# Nanobody substitutions against thioredoxin

The target is bacterial thioredoxin: MKDVTDETFAAEVLQSEIPVVVDFWAPWCGPCRMVAPVLAELATQYEGRVKIVKVNSDENPGVVGDYGIVSIPTLNIYSGGELVKQVIGARPKAAYAQEIEALLSA

The starting nanobody, numbered sequentially along its chain: EVQLVESGGGLVQPGRSLTLSCAASGFTGPIDAMGWYRQAPGKQRELVAAIYGGTTNYADSVKGRFTISRDNAKNSIYLQMNSLRPEDTALYYCAAAASRPFNVRLYWGQGTQVTVSS

Predicted structure:
């Protein structure tokens, strides 16, 4: 999964032509580490239809502040430059896939 | 109720030292990590130092000058700030990361002002 920063967020997420799932994480977050491989699998599965990226919350306070992230892992889902869904906490792969499928069929 | 109370801020001359303290109370579960963040006027909040498990992590701009430490018995952390520079002027926030089954939640103090000026 690609690392996105305060400086690249607009180009990689808000200006993307396909929906973007943003994983907010930090090195000290145990549940974040459990979710990472699940999201990597989904990134491969949905390649070309959904872009899945990650933001290190310690290194990117701008985006974290802009979207009010107070708990991690948190997945923000963007479509057309707008935040359309937020998934808080570590979830099974199927739960994330369900949210992605709902987004693609809307 | 969760509280993080910072102390030790003040006005100091460049090259001097300060020690910040933060006491945590009201947490009902484990605290995975604690740390110091700062926000200078017109800038975004940034990580200064964090301590979690046996690991410490520092922003590049403070490495070698600042030291974080933790007193687990008191649920407190400290930031020893040496060789202070005007660029270190900021509101310094204590933060604590509280474990949940499927996530970690950040809690913030109100901040303590550090001003480094001639």
């Amino acid at each position: 999964m690609k690392d996105v920063t305060d400086e690249t967020f607009a180009a990689e997420v808000l200006q993307s032509e396909i929906p973007v799932v943003v994983d907010f994480w930090a090195p000290w977050c145990g549940p974040c580490r459990m979710v990472a491989p699940v999201l990597a699998e989904l990134a491969t599965q949905y390649e070309g239809r959904v872009k899945i990226v990650k933001v290190n919350s310690d290194e990117n306070p701008g985006v974290v502040g802009d979207y009010g992230i107070v708990s991690i892992p948190t997945l923000n889902i963007y479509s057309g430059g707008e935040l359309v869904k937020q998934v808080i906490g570590a979830r099974p792969k199927a739960a994330y896939a369900q949210e992605i499928e709902a987004l693609l069929s809307a | 109720e969760v509280q993080l109370v910072e102390s030790g801020g003040g006005l100091v001359q460049p090259g001097r030292s300060l020690t910040l303290s933060c006491a945590a109370s009201g947490f009902t579960g484990p605290i995975d990590a604690m740390g110091w963040y700062r926000q200078a006027p017109g800038k975004q909040r940034e990580l200064v130092a964090a301590i979690y498990g046996g690991t410490t992590n520092y922003a590049d701009s403070v490495k070698g000058r600042f030291t974080i430490s933790r007193d687990n018995a008191k649920n407190s952390i400290y930031l020893q700030m040496n060789s202070l520079r005007p660029e270190d002027t900021a509101l310094y926030y204590c933060a604590a990361a509280a474990s949940r089954p499927f996530n970690v939640r950040l809690y913030w103090g109100q901040g303590t002002q550090v001003t480094v000026s001639s």

All structures and effects on binding described here are computed, not measured.

## L to K at position 106

What does this substitution do to the binder's affinity?

Prediction: Nothing meaningful. Binder L106 lies against target W28 and makes a backbone hydrogen bond with target V70. Lysine still reaches W28 but exchanges that bond for a salt bridge to target D58, perhaps an even trade. The starting design remains the template, the best so far, on which each candidate is built.

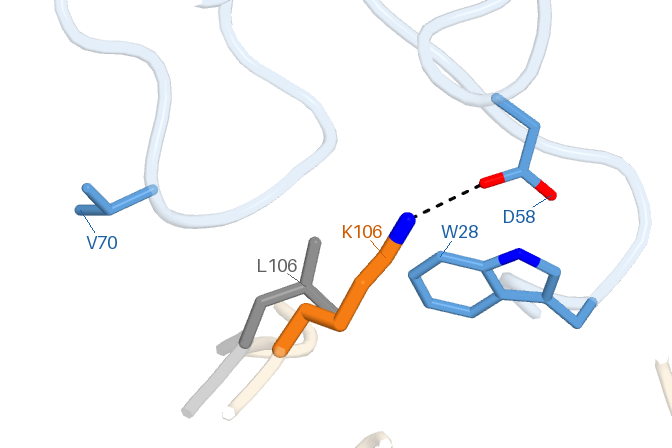
L to K at position 106 near target W28, D58 and V70, with the old side chain gray, the new one orange and the target blue. The close-ups each come from a single predicted structure, whose polar contacts are dashed; the text goes by what most predictions agree on, which may be fewer bonds.

## Y to P at position 52, L to D at position 106

True or false: this candidate binds less well than the template.

Prediction: True. Both original residues rest on target W28, and the candidate has no reliable placement. Losing two hydrophobic contacts with that ring could explain it, though neither substitution is tested alone.

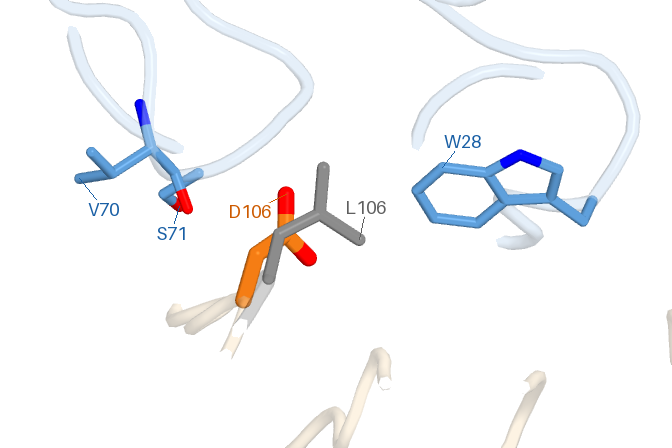
L to D at position 106, overlaid on the template's pose, with target W28, V70 and S71.

## A to G at position 97, F to K at position 102

Does this pair cost anything in binding?

Prediction: No, it gains a great deal. Binder A97 presses on target W28, whereas glycine hardly reaches it. Position 102 keeps its backbone hydrogen bond to target A90. Binder Y37 gains contacts with target D58 and P61, while binder N103 loses its hydrogen bond to target S71. Removing a methyl group may let the surfaces settle together, but the two effects are not separated. This candidate becomes the template.

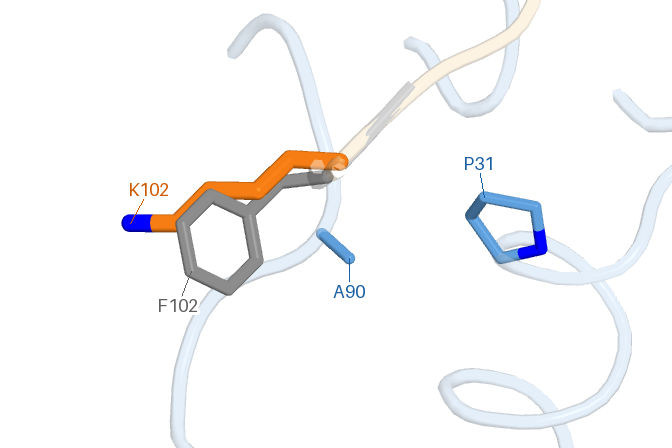
F to K at position 102, with target P31 and A90.

## N to L at position 57, V to A at position 104

How would binding shift with these substitutions?

Prediction: It would likely weaken sharply, and no dependable complex emerges. Binder N57 hydrogen-bonds to target E59, which a leucine side chain cannot do. Binder V104 sits against target W28 and C29 and pairs its backbone with target I72, so alanine may leave a gap. Either loss could contribute.

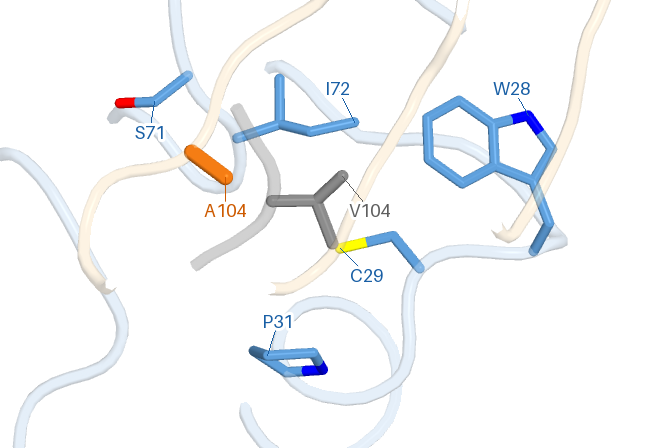
V to A at position 104, overlaid on the template's pose, with target W28, C29 and I72.

## D to S at position 32, Y to F at position 52

Does this pair tend to improve or spoil binding?

Prediction: It tends to spoil it. Binder D32 leans on target W28, which the shorter serine only grazes. Phenylalanine preserves the tyrosine's contacts with target P27 and W28. The cost may come from looser packing at 32, the missing hydroxyl at 52, or both.

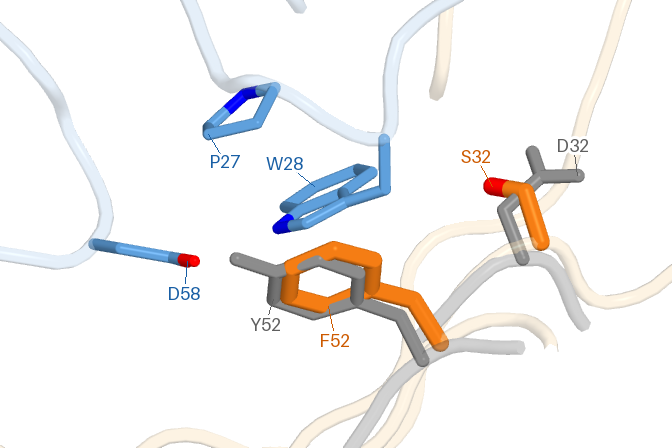
Y to F at position 52 and D to S at position 32, with target P27, W28 and D58.

## N to F at position 103

What does this substitution do to affinity?

Prediction: It lowers it. Both side chains lie against target S71, so the contacts do not explain the drop. A rigid aromatic ring may be an awkward shape here.

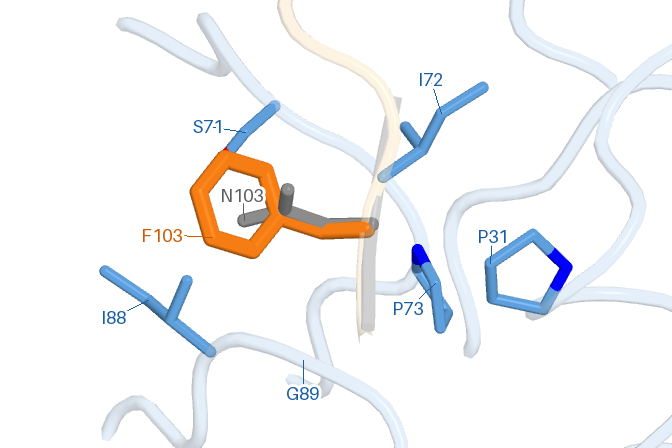
N to F at position 103, with target S71, I88 and G89.

## Y to N at position 52

True or false: with this substitution, binding falls short of the template's.

Prediction: True, by a wide margin. Binder Y52 covers target P27 and W28, while asparagine reaches only W28. Proline and tryptophan both make good partners for an aromatic ring, which a small polar amide probably cannot replace.

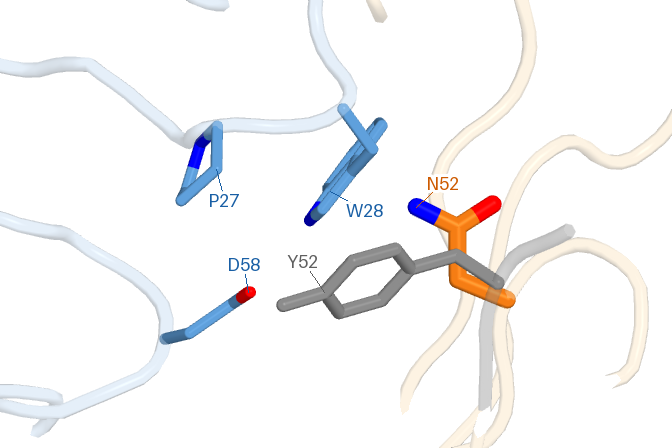
Y to N at position 52, with target P27, W28 and D58.

## A to R at position 33, G to S at position 97

Do these substitutions cost any binding?

Prediction: Yes, binding drops. Arginine keeps the alanine's contact with target W28 and adds a salt bridge to target D58, while serine meets W28 more fully than glycine does. Binder N103 exchanges packing for a hydrogen bond with target S71, and binder Y37 loses its bond to the D58 backbone. This resembles the arrangement with A97, suggesting that a side chain at 97 hinders seating, though the bulky arginine could also be responsible.

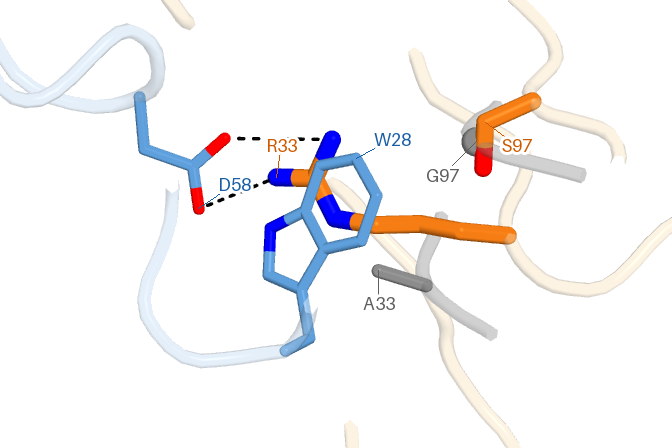
A to R at position 33 and G to S at position 97, with target W28 and D58.

## V to N at position 104

How would binding shift if the binder took on this substitution?

Prediction: It would probably weaken greatly. Valine offers target W28 and C29 a nonpolar surface beside its backbone bond to target I72. With asparagine, the binder cannot be placed with confidence, plausibly because burying an amide there strips away water without supplying new partners.

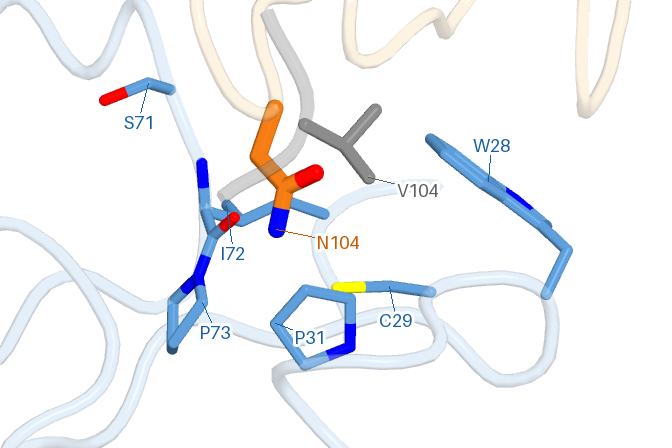
V to N at position 104, overlaid on the template's pose, with target W28, C29 and I72.

## G to F at position 29, K to Y at position 102

Is this pair likely to help or harm binding?

Prediction: It is likely to harm it. Binder position 29 makes no lasting contact in either form, and 102 retains its backbone bond to target A90. Binder V104 gains target P31, but binder Y37 loses target P61 and its bond to the target D58 backbone, and binder L106 loses target I72. The binder may sit differently, through either substitution.

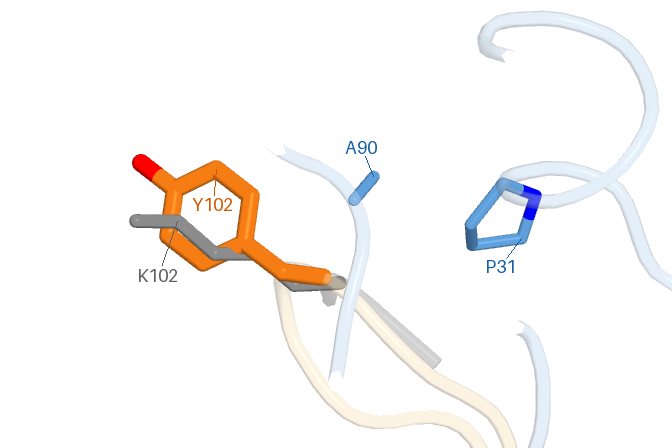
K to Y at position 102, with target P31 and A90.

## V to F at position 104

What happens to affinity with this substitution?

Prediction: It falls steeply, leaving no trustworthy pose. The ring probably overfills the space valine occupies beside target W28 and C29, which could also pull the backbone away from target I72.

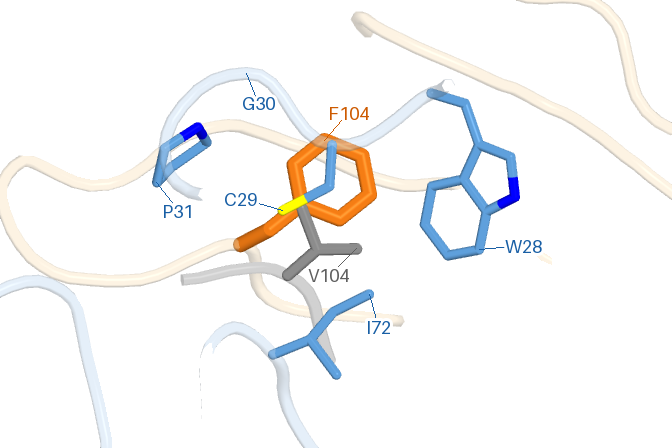
V to F at position 104, with target W28, C29, P31 and I72.

## T to S at position 55, K to F at position 102

True or false: this candidate no longer binds as well as the template.

Prediction: True, it binds less well. Neither residue at binder position 55 touches the target consistently, and the backbone bond from 102 to target A90 persists. Binder Y37 loses its hydrogen bond to the backbone of target D58, but the contacts do not show which substitution causes this.

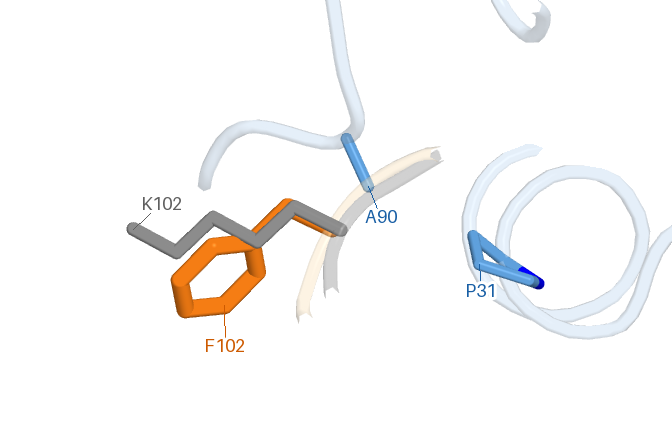
K to F at position 102, with target P31 and A90.

## R to W at position 105

Does this substitution come at a price in binding?

Prediction: Yes, a heavy one. Binder R105 lies along target V70, and with tryptophan the complex becomes uncertain. A broad, rigid ring may disturb the neighbouring binder residues 104 and 106, both of which pair with the target's backbone.

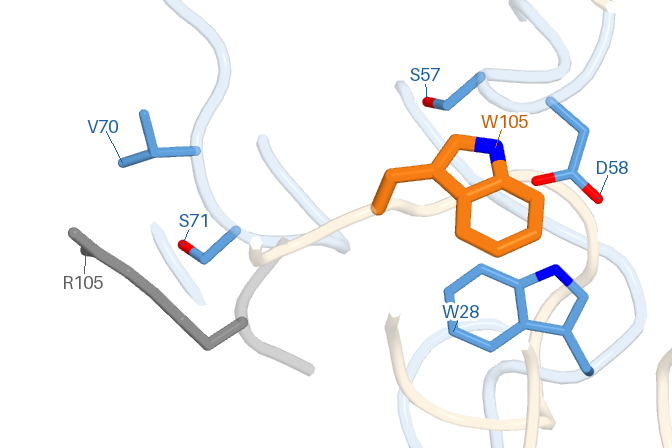
R to W at position 105, overlaid on the template's pose, with target W28, V70 and S71.

## N to L at position 103

How would binding respond to this substitution?

Prediction: It would probably strengthen. Leucine keeps the asparagine's contact with target S71 and also reaches target G89. Since phenylalanine fares worse here, the benefit seems to depend on shape as well as hydrophobicity. This candidate becomes the template.

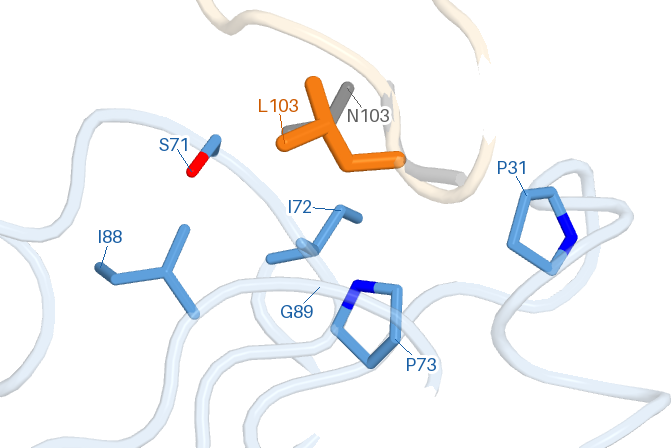
N to L at position 103, with target S71, I88 and G89.

## D to M at position 32, V to L at position 104

Do these substitutions tend to improve or spoil binding?

Prediction: They tend to spoil it badly. In the template, binder D32 and V104 both touch target W28, and V104 also meets target C29 and I72. The candidate finds no convincing placement. Other results at 104 suggest that even leucine is a misfit, although methionine may share the blame.

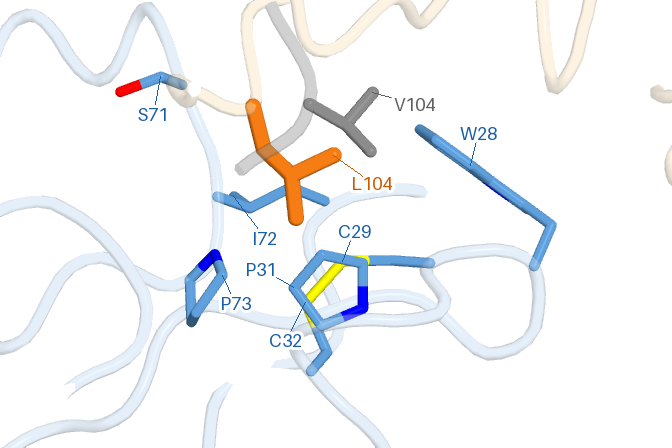
V to L at position 104, overlaid on the template's pose, with target W28, C29 and I72.

## N to K at position 57, L to D at position 103

What does this pair do to affinity?

Prediction: Affinity holds about steady. Binder N57 only brushes target E59 in this template, whereas lysine forms a salt bridge with it. Aspartate at 103 gives up target G89 but stays against target S71 and adds a hydrogen bond to it. The polar gains may offset the lost packing. The template is unchanged.

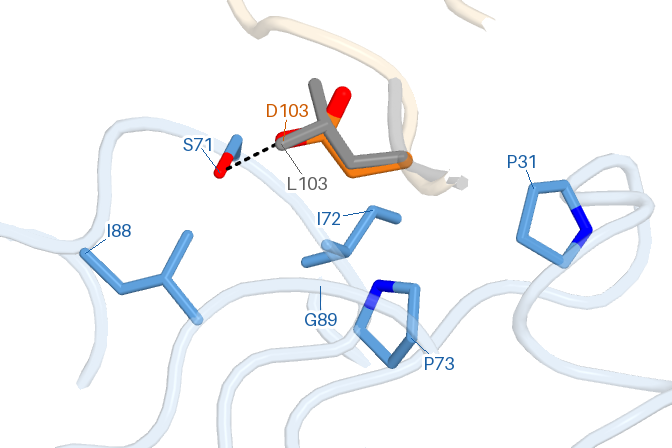
L to D at position 103, with target S71, I88 and G89.

## R to E at position 100, K to F at position 102

True or false: with this pair, binding is weaker than the template's.

Prediction: False, it is stronger. Binder position 100 has no stable contact before or after, and 102 keeps its backbone bond to target A90, so the contacts leave the gain unexplained. F102 also appears in a losing candidate alongside S55, which suggests that the glutamate or the surrounding sequence matters, perhaps through the loop's reduced positive charge. Both substitutions enter the template.

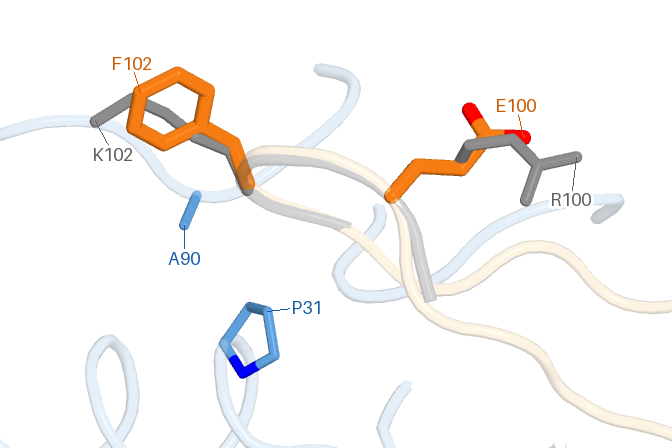
K to F at position 102 and R to E at position 100, with target P31 and A90.

## V to T at position 104, L to F at position 106

Does this pair cost the binder any affinity?

Prediction: Yes, affinity declines. Threonine retains target W28 and the backbone bond to target I72 but loses target C29. Phenylalanine keeps the leucine's contacts with target W28, V70 and I72 and adds target S57 and I69, while binder Y52 gains target P27. A polar hydroxyl at 104 or crowding at 106 may outweigh the wider contact.

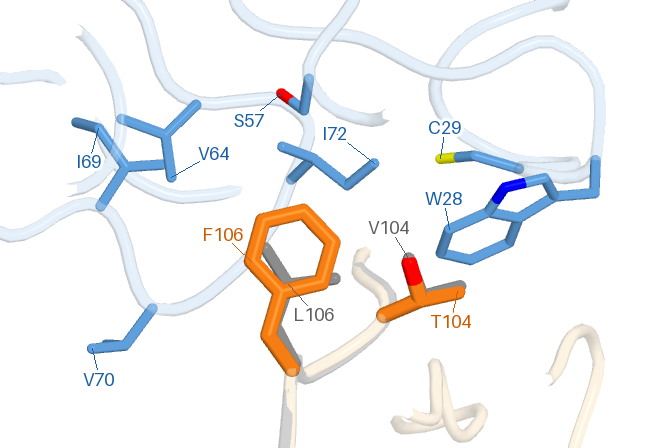
L to F at position 106 and V to T at position 104, with target W28, C29, S57, I69, V70 and I72.

## The highest-ranked design

The best design overall is: EVQLVESGGGLVQPGRSLTLSCAASGFTGPIDAMGWYRQAPGKQRELVAAIYGGTTNYADSVKGRFTISRDNAKNSIYLQMNSLRPEDTALYYCAAGASEPFLVRLYWGQGTQVTVSS

It differs from the start by A to G at position 97, R to E at position 100 and N to L at position 103, with position 102 back at F. It is predicted to bind far better than the start, and its interface is modelled with confidence.

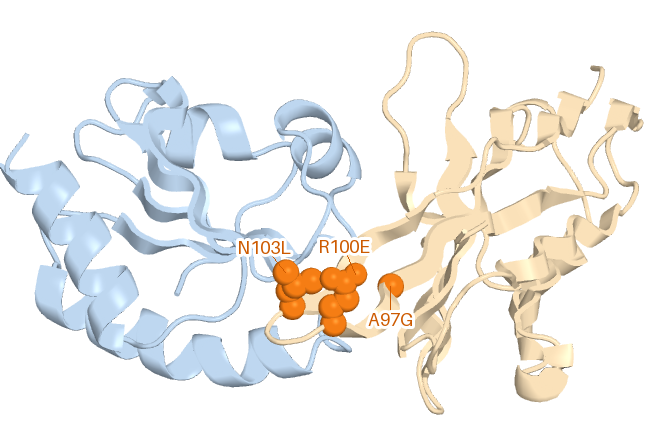
The whole final complex, with the target pale blue, the binder pale orange and the side chains that differ from the start as orange spheres.

## What this target wants from a binder

The predictions favor a binder that surrounds target W28, using positions 32, 33, 52, 104 and 106, and whose CDR3 backbone at 102, 104 and 106 hydrogen-bonds to target A90, I72 and V70 respectively. Binder framework residues Y37, R45 and L47 cover the patch at target D58 and P61, and binder N57 supplies a polar partner for target E59.

On the binder, they favor a compact, branched, nonpolar valine at 104, an aromatic tyrosine at 52 and arginine over tryptophan at 105. Leucine suits 103 and 106, although lysine is tolerated at 106, as is aspartate at 103 when paired with K57. Small residues at 33 and 97 and glutamate at 100 are also favored, on evidence from paired substitutions only.

They argue against replacing V104, shrinking Y52, or placing a bulky ring at 103 or 105. Adding a salt bridge is not enough, since no candidate that gains one is predicted to bind better than its template.